The target was the UPF0237 protein Smon_1499, with this sequence: MKRTIITVVGLDKIGIIAKICNSLAEVDINILDISQSILEGYFNMIMIVDVTKSSIEHIKLQERLDLIGKELDIQIKAQKEEIFQSMHRV

The starting binder was a nanobody: EVQLVESGGGLVQPGGSLRLSCAASGFTDRLYIIGWFRQAPGQEREFVAAILWVGGITDYSDSAEGRFTISRDNAKNTVYLQMNSLKPEDTGVYFCARAKLVGFEFPPDVWGQGTQVTVSS

The two are predicted to dock like this:
């Protein structure tokens, strides 16, 4: 199983989760786990997704997410090991 | 209030094993990483292993890969570090730490008090 972490940050808006989930479904990416929190109007979400059957490569996945981010004025990153980078720099 | 309490340290011979525990309390969501760090006398604190609470994804330092295993018990809200094939250079104070998943950079922001691990003949 090949997994990717999708991180979403921005002002809370209607339809953020729906747009992202629809885009993932279009390219055969399954969602394994999802959790979000709203802190002072800011939306923070982590999704764990299975990219084993993905019809596109990681670079193209990031490009799709960037377009959604631009439309909604939010930031969306598809991360692998980068989520742990700050732990290595203590 | 978020608190982390380490336990399970001790004296062990080279080649031995120890299991460290990090009991977590005061967490209100699942948006965090728990990491283990160690510090030998006169050295900087160094990363050992981490686990992303959502999905249970793990990461290891080069020195820990293949010998140490990080895991969690959801029911006990506890993170474990199973340390096998211990070497004298593994000696140090082991700390667990939490990083909140807010934004895109996740430095540790809560630290435990530490537990001593000594690997010696």
């Amino acid at each position: 199983m090949k997994r990717t972490i999708i991180t979403v940050v921005g002002l809370d808006k209607i339809g953020i989760i729906a747009k992202i989930c629809n885009s993932l479904a279009e390219v055969d990416i399954n969602i394994l786990d999802i959790s979000q929190s709203i802190l002072e109007g800011y939306f923070n979400m982590i999704m764990i997704v299975d990219v084993t059957k993905s019809s596109i490569e990681h670079i193209k996945l990031q490009e799709r997410l960037d377009l959604i981010g631009k439309e909604l004025d939010i930031q969306i990153k598809a991360q692998k090991e980068e989520i742990f980078q700050s732990m290595h720099r203590v | 209030e978020v608190q982390l309490v380490e336990s399970g340290g001790g004296l062990v011979q080279p080649g031995g094993s120890l299991r460290l525990s990090c009991a977590a309390s005061g967490f209100t969501d699942r948006l965090y990483i728990i990491g283990w760090f160690r510090q030998a006398p006169g050295q900087e604190r160094e990363f050992v292993a981490a686990i992303l609470w959502v999905g249970g994804i793990t990461d290891y330092s080069d020195s820990a890969e293949g010998r140490f295993t990080i895991s969690r018990d959801n029911a006990k809200n506890t993170v474990y570090l199973q340390m096998n094939s211990l070497k004298p250079e593994d000696t140090g104070v082991y700390f667990c730490a939490r990083a909140k998943l807010v934004g895109f950079e996740f430095p540790p922001d809560v630290w435990g008090q530490g537990t001593q691990v000594t690997v010696s003949s």

The site had two parts. Target strands offered hydrophobic residues, including Ile5, Val9, Ile46 and Ile48, beside a stretch from Asp33 to Ser37. A target helix presented Ile83, Phe84, Ser86, Met87 and His88, with Val90 just beyond it.

All structures and binding effects here were computed, and none was measured. Numbering runs sequentially along each chain, without an antibody scheme. Each step changed the binder and was compared with the best design so far, the reference.

We began with tyrosine in place of Ile33, phenylalanine in place of Ile51 and tyrosine in place of Thr58. Ile33, in CDR1, lay against target Ile83, Phe84 and Met87, while the two CDR2 residues only grazed Phe84. The result was a large predicted loss. Tyr33 kept target Phe84 and Met87 but lost Ile83, and binder Leu52, Leu101 and Pro108 also gave up contacts. Added bulk may have pushed the surfaces apart, though no single change could be blamed.

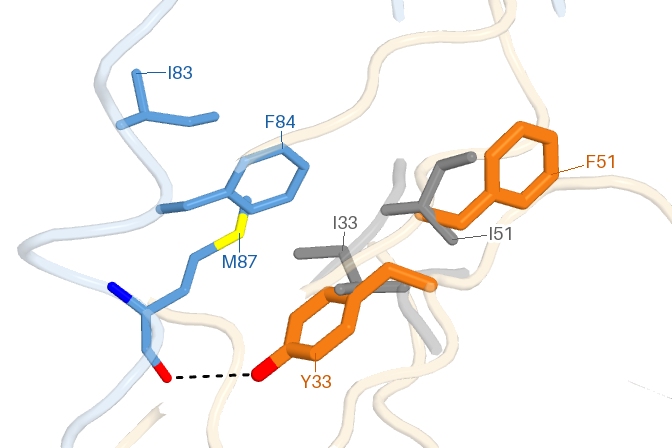
Tyrosine in place of Ile33 and phenylalanine in place of Ile51, with old side chains gray, new ones orange, and target Ile83, Phe84 and Met87 blue. The close-ups each come from a single predicted structure, whose polar contacts are dashed; only those that persist from model to model count as bonds in the text.

Next came arginine in place of Lys100, a CDR3 residue with no lasting target contact. Predicted binding was essentially unchanged. Arginine only brushed target Leu39, so exchanging one positive side chain for another probably mattered little. Lysine stayed.

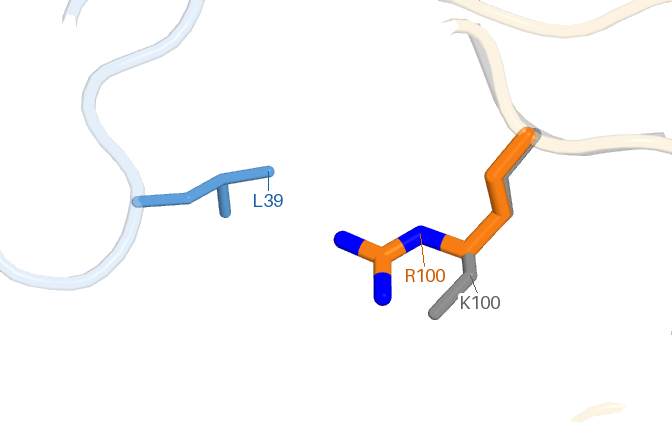
Arginine in place of Lys100, with target Leu39.

The third step put aspartate in place of Pro108, which rested in CDR3 against target Met87 and Val90. This was predicted to weaken binding greatly. No reliable bound arrangement emerged, leaving no contacts to read, but a charge beside two nonpolar side chains would plausibly be costly to bury.

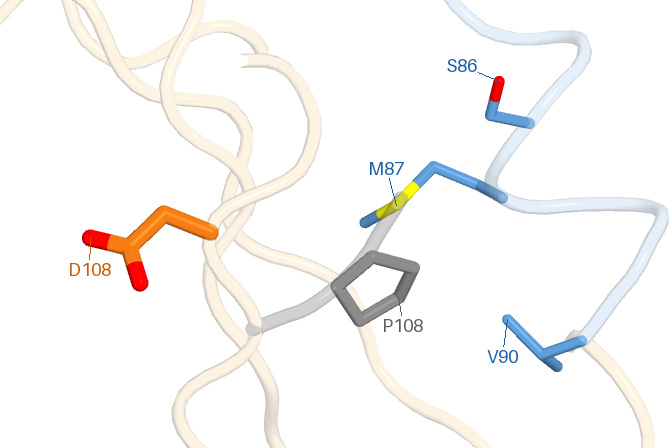
Aspartate in place of Pro108, overlaid on the reference pose, with target Ser86, Met87 and Val90.

One residue earlier, valine went in place of Pro107, which touched target Ser86. The predicted effect was positive, and this design became the reference. Valine itself made no consistent contact. Instead, binder Asp29, Arg30 and Ala99 reached target Ser37, Ser35 and Met87, respectively, while some packing on target Ile83 and a hydrogen bond to target Arg3 disappeared. Removing proline's backbone constraint may have let the binder settle differently.

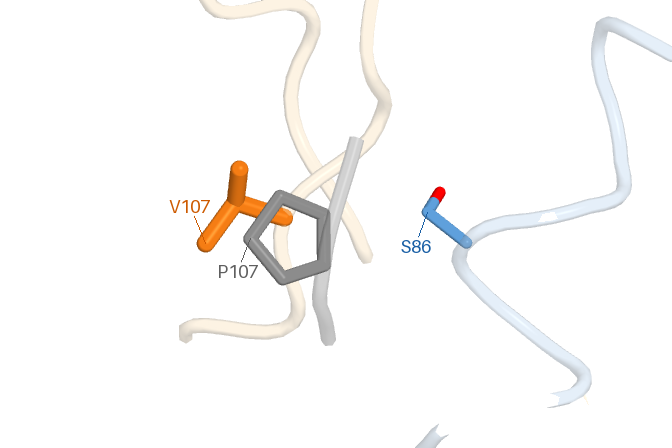
Valine in place of Pro107, with target Ser86.

In CDR2, isoleucine was tried in place of Val54, which sat against target Asp33, Ile46 and Ile48. The predicted effect was neutral, and valine remained. Isoleucine also reached target Ile34 and Ser35, and binder Arg30 gained a hydrogen bond to that Ile34 backbone. However, binder Gly55 lost its bond to target Asp33, perhaps cancelling the benefit.

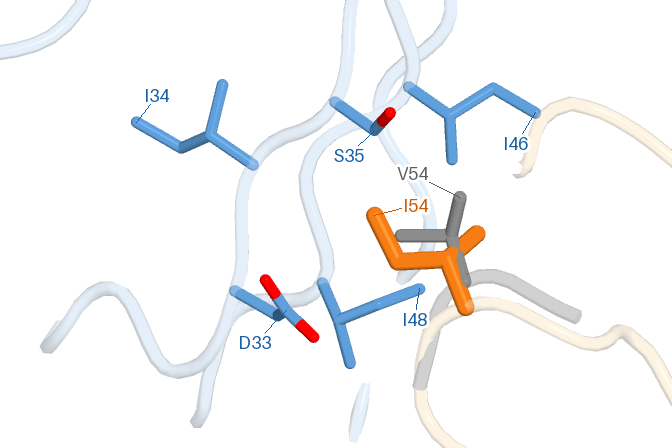
Isoleucine in place of Val54, with target Asp33, Ile34, Ser35, Ile46 and Ile48.

Then came valine in place of Asp59, a CDR2 residue that touched target Phe84 and hydrogen-bonded to His88. Predicted binding was reduced. Valine preserved the packing but could not bond to the histidine, suggesting that this polar partnership was useful.

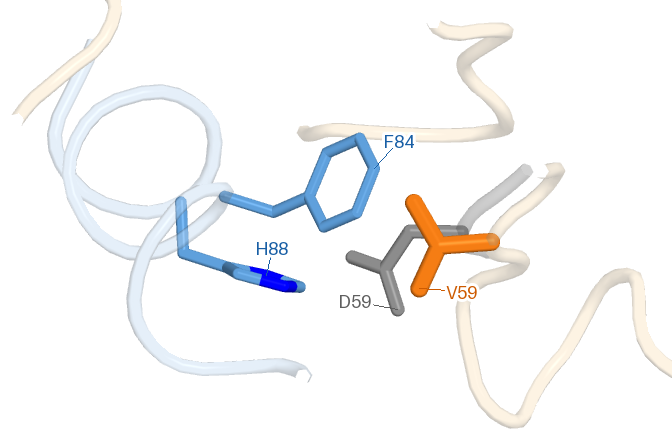
Valine in place of Asp59, with target Phe84 and His88.

The seventh step combined phenylalanine in place of Tyr32, isoleucine in place of Val54 and methionine in place of Phe106. Tyr32, in CDR1, had no regular partner, and Val54 lay on the target strands. Phe106, in CDR3, touched target Ile46 and Ile83 and made a backbone hydrogen bond to Ser86. The combination was predicted to bind better, and all three changes entered the reference.

Phe32 remained unengaged, Ile54 again spread onto target Ile34 and Ser35, and Met106 kept the helix contacts while leaving target Ile46. Binder Phe104 gained a backbone hydrogen bond to target Gln79. Since Ile54 alone had been neutral, the gain probably needed at least one of the other changes.

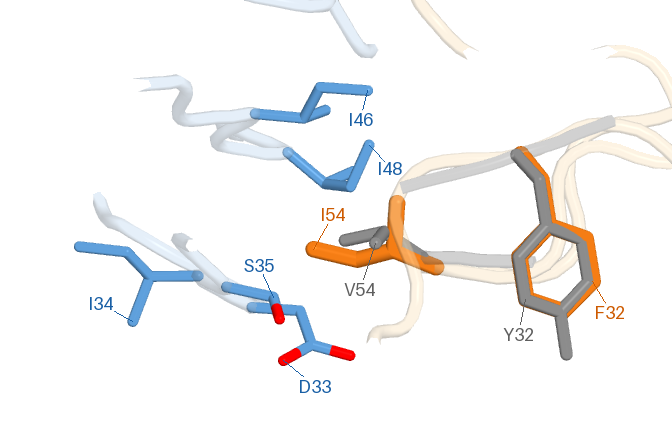
Isoleucine in place of Val54 and phenylalanine in place of Tyr32, with target Asp33, Ile34, Ser35, Ile46 and Ile48.

Next were glycine in place of Ala50, aspartate in place of Leu52 and proline in place of Phe104. The two CDR2 residues touched target Phe84 and Ile5, respectively. Phe104, in CDR3, covered target Thr7, Val9, Gln75 and Lys77. Predicted binding was sharply reduced, and the complex could not be modelled with confidence. Lost nonpolar surface, a buried charge or a constrained loop could each have contributed.

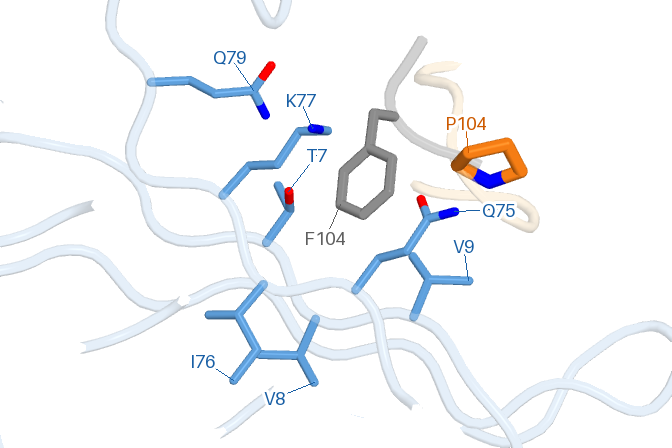
Proline in place of Phe104, with target Thr7, Val9, Gln75, Lys77 and Gln79.

Arginine in place of Lys100, which still lacked a target partner, was then tried on the current reference. It brought neither a predicted gain nor a loss and was not kept. Arginine found no stable contact either, consistent with a position outside the interface.

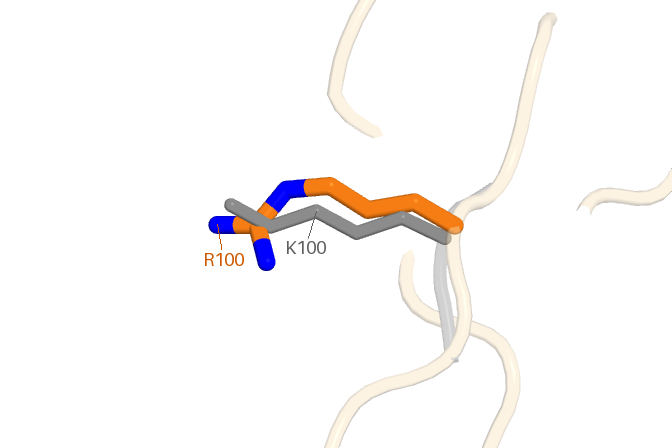
Arginine in place of Lys100, with no target residue close enough to draw.

The tenth step put tyrosine in place of Gly103, which in CDR3 only skimmed target Thr7 and Val9. Predicted binding stayed level, and the reference stood. The ring settled against Val9, so there seemed to be room here, but little reward for filling it.

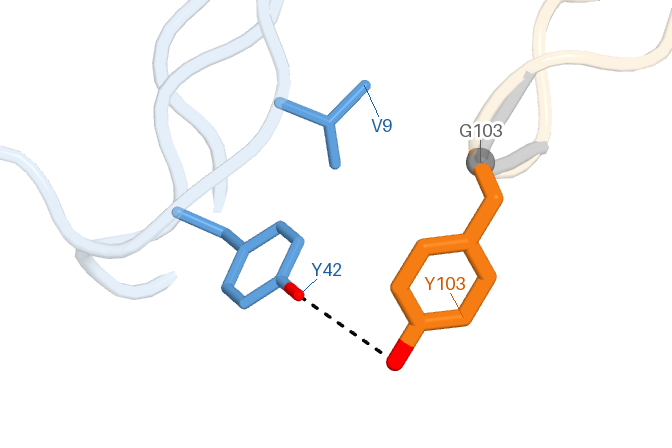
Tyrosine in place of Gly103, with target Val9 and Tyr42.

Then came phenylalanine in place of Ile54, proline in place of Thr58 and valine in place of Phe104. Ile54 and Phe104 covered their separate strand patches, while Thr58 scarcely met target Phe84. The predicted effect was strongly negative. Phe54 kept the same partners, but Val104 lost target Val9 and the bond to Gln79, and binder Arg30 lost its salt bridge to target Asp33. Crowding at 54 or shorter reach at 104 might explain this, although the proline could not be excluded.

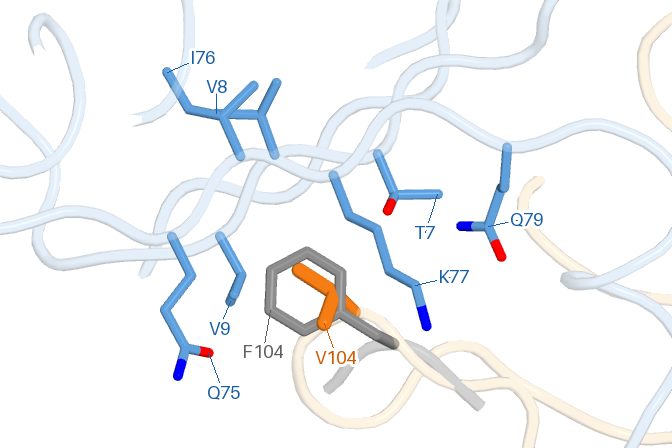
Valine in place of Phe104, with target Thr7, Val9, Gln75, Lys77 and Gln79.

The twelfth step put alanine in place of Ile33, then resting on target Phe84 and Met87. This was predicted to strengthen binding and gave the new reference. Alanine hardly reached either residue, but binder Leu52 now met Phe84 and binder Ala50 met Met87. Binder Glu105 gained a hydrogen bond to target Ser86 as binder Met106 lost one. The smaller side chain apparently let the helix nestle against its neighbours.

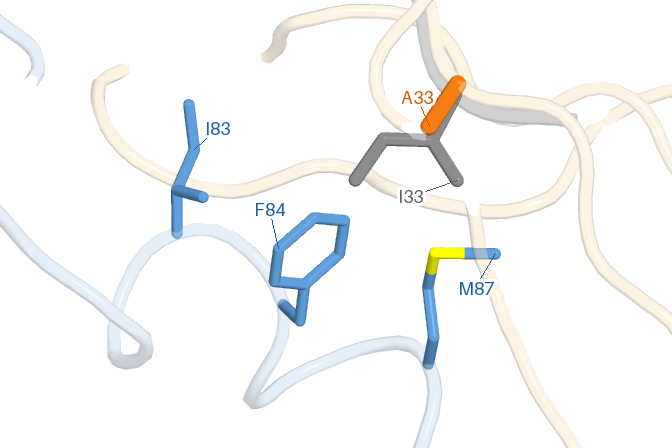
Alanine in place of Ile33, with target Ile83, Phe84 and Met87.

The following step combined asparagine in place of Arg30, aspartate in place of Leu31 and leucine in place of Phe104. In CDR1, Arg30 paired with target Asp33, and Leu31 spanned target Ser35 to Ser37, Asn44 and Ile46. Phe104 still covered the patch around target Val9. The design was predicted to bind far worse. The salt bridge vanished, Asp31 covered less of the strands, and Leu104 missed target Val9. New hydrogen bonds to target Ser35 and Ser37 seemingly could not compensate, though the changes were not tested separately.

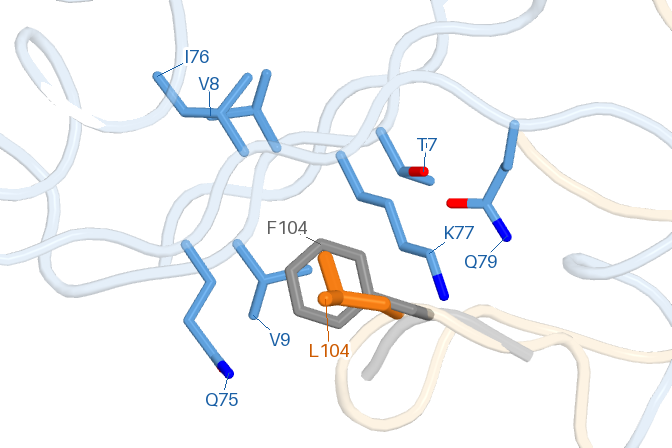
Leucine in place of Phe104, with target Thr7, Val9, Gln75, Lys77 and Gln79.

Histidine then went in place of Val107, which lightly brushed target Ser86. Predicted binding was about the same, and valine stayed. Histidine restored the serine packing that proline once made, suggesting that being rid of proline mattered more than this contact.

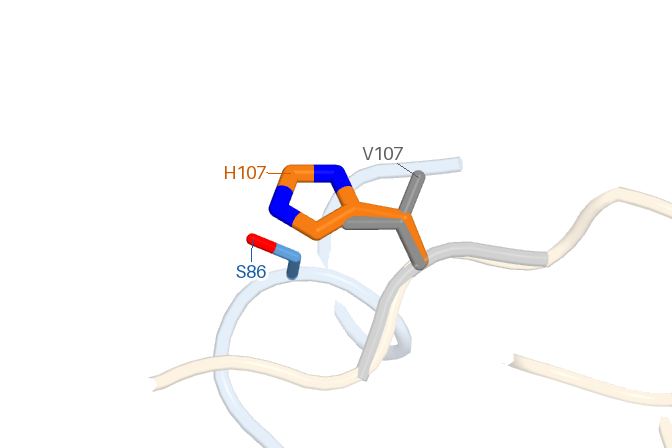
Histidine in place of Val107, with target Ser86.

At the end of CDR1, tyrosine went in place of Gly35, which only just reached target Met87. A predicted loss followed. Tyrosine pressed against target Phe84 and Met87 and hydrogen-bonded to the Phe84 backbone, yet binder Phe47 lost Met87 and binder Asp29 let go of target Ser37. The ring probably won its contacts by disturbing others.

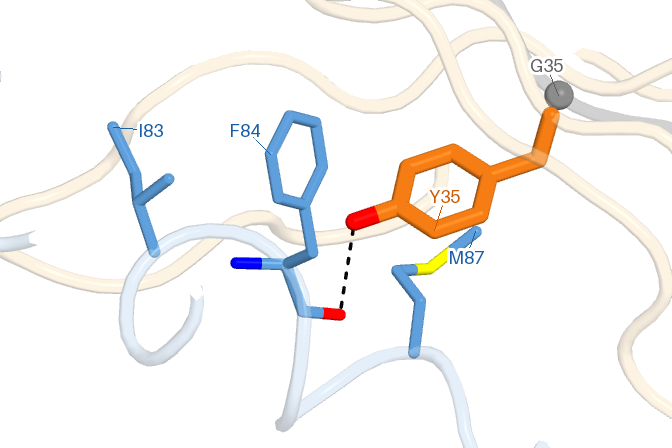
Tyrosine in place of Gly35, with target Ile83, Phe84 and Met87.

Next came phenylalanine in place of Ala33, which had only glancing contact with target Phe84 and Met87. The predicted loss was large. The ring engaged both, but the contacts that binder Ala50, Leu52 and Glu105 had gained with alanine were undone. This single change supported the idea that bulk here kept the helix from settling.

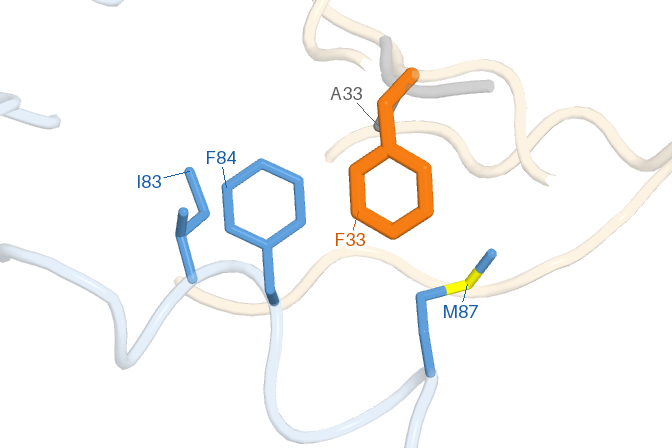
Phenylalanine in place of Ala33, with target Ile83, Phe84 and Met87.

In CDR3, aspartate went in place of Glu105, which hydrogen-bonded to target Ser86 at both side chain and backbone. Predicted binding barely moved, and glutamate was retained. The shorter aspartate lost those bonds and merely skirted the helix. Perhaps competition from water left the bonds little net value.

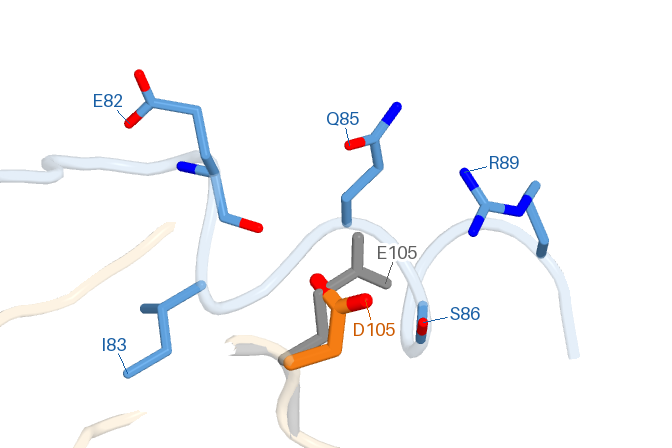
Aspartate in place of Glu105, with target Glu82, Ile83, Gln85, Ser86 and Arg89.

Alanine was then put in place of Pro108, which lay against target Met87 and Val90. The variant was predicted to bind about equally well and was not adopted. Alanine held neither contact, while binder Leu101 gained target Ile83. The earlier result with aspartate therefore probably reflected the charge introduced more than the proline removed.

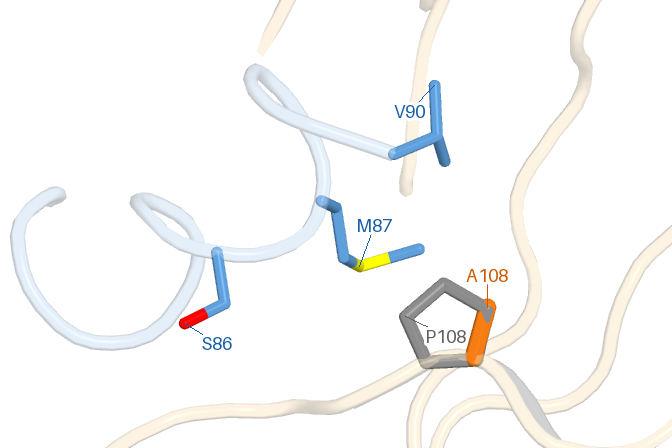
Alanine in place of Pro108, with target Ser86, Met87 and Val90.

The best design overall came from the twelfth step and was predicted to bind far better than the start. It carried Phe32, Ala33, Ile54, Met106 and Val107: EVQLVESGGGLVQPGGSLRLSCAASGFTDRLFAIGWFRQAPGQEREFVAAILWIGGITDYSDSAEGRFTISRDNAKNTVYLQMNSLKPEDTGVYFCARAKLVGFEMVPDVWGQGTQVTVSS

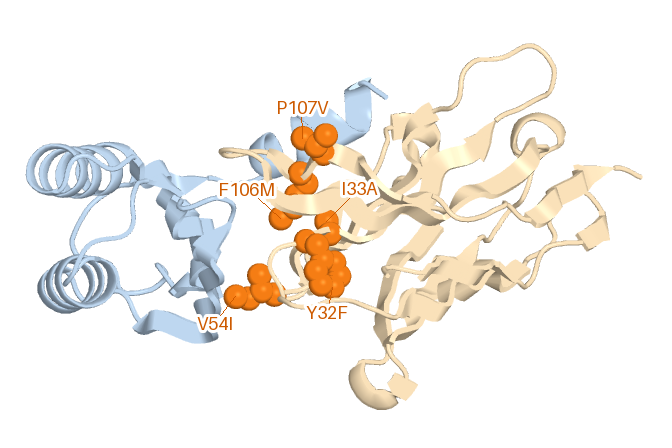
The final complex, with the target pale blue, the binder pale orange and the changed side chains as orange spheres.

So what did this target want? Along its strands, the predictions favored hydrophobic coverage by binder Leu31, Leu52, Ile57, Leu101, Phe104 and valine or isoleucine at 54, with Arg30 opposite target Asp33. Every design that replaced Arg30, Leu31, Leu52 or Phe104 was predicted to bind far worse, although each carried several changes.

Around the target helix and tail, the favored design used binder Phe37, Phe47, Met106 and Trp111 as a nonpolar cradle, with Asp59 as a hydrogen-bond partner for target His88. The predictions favored small residues at binder positions 33 and 35, and valine or histidine over proline at 107, while the substitutions at 100, 103 and 105 made little difference. They argued against aspartate at 108, a nonpolar replacement at 59, and aromatic rings at 33 or 35, where leaving room for the helix appeared to be worth more than touching it.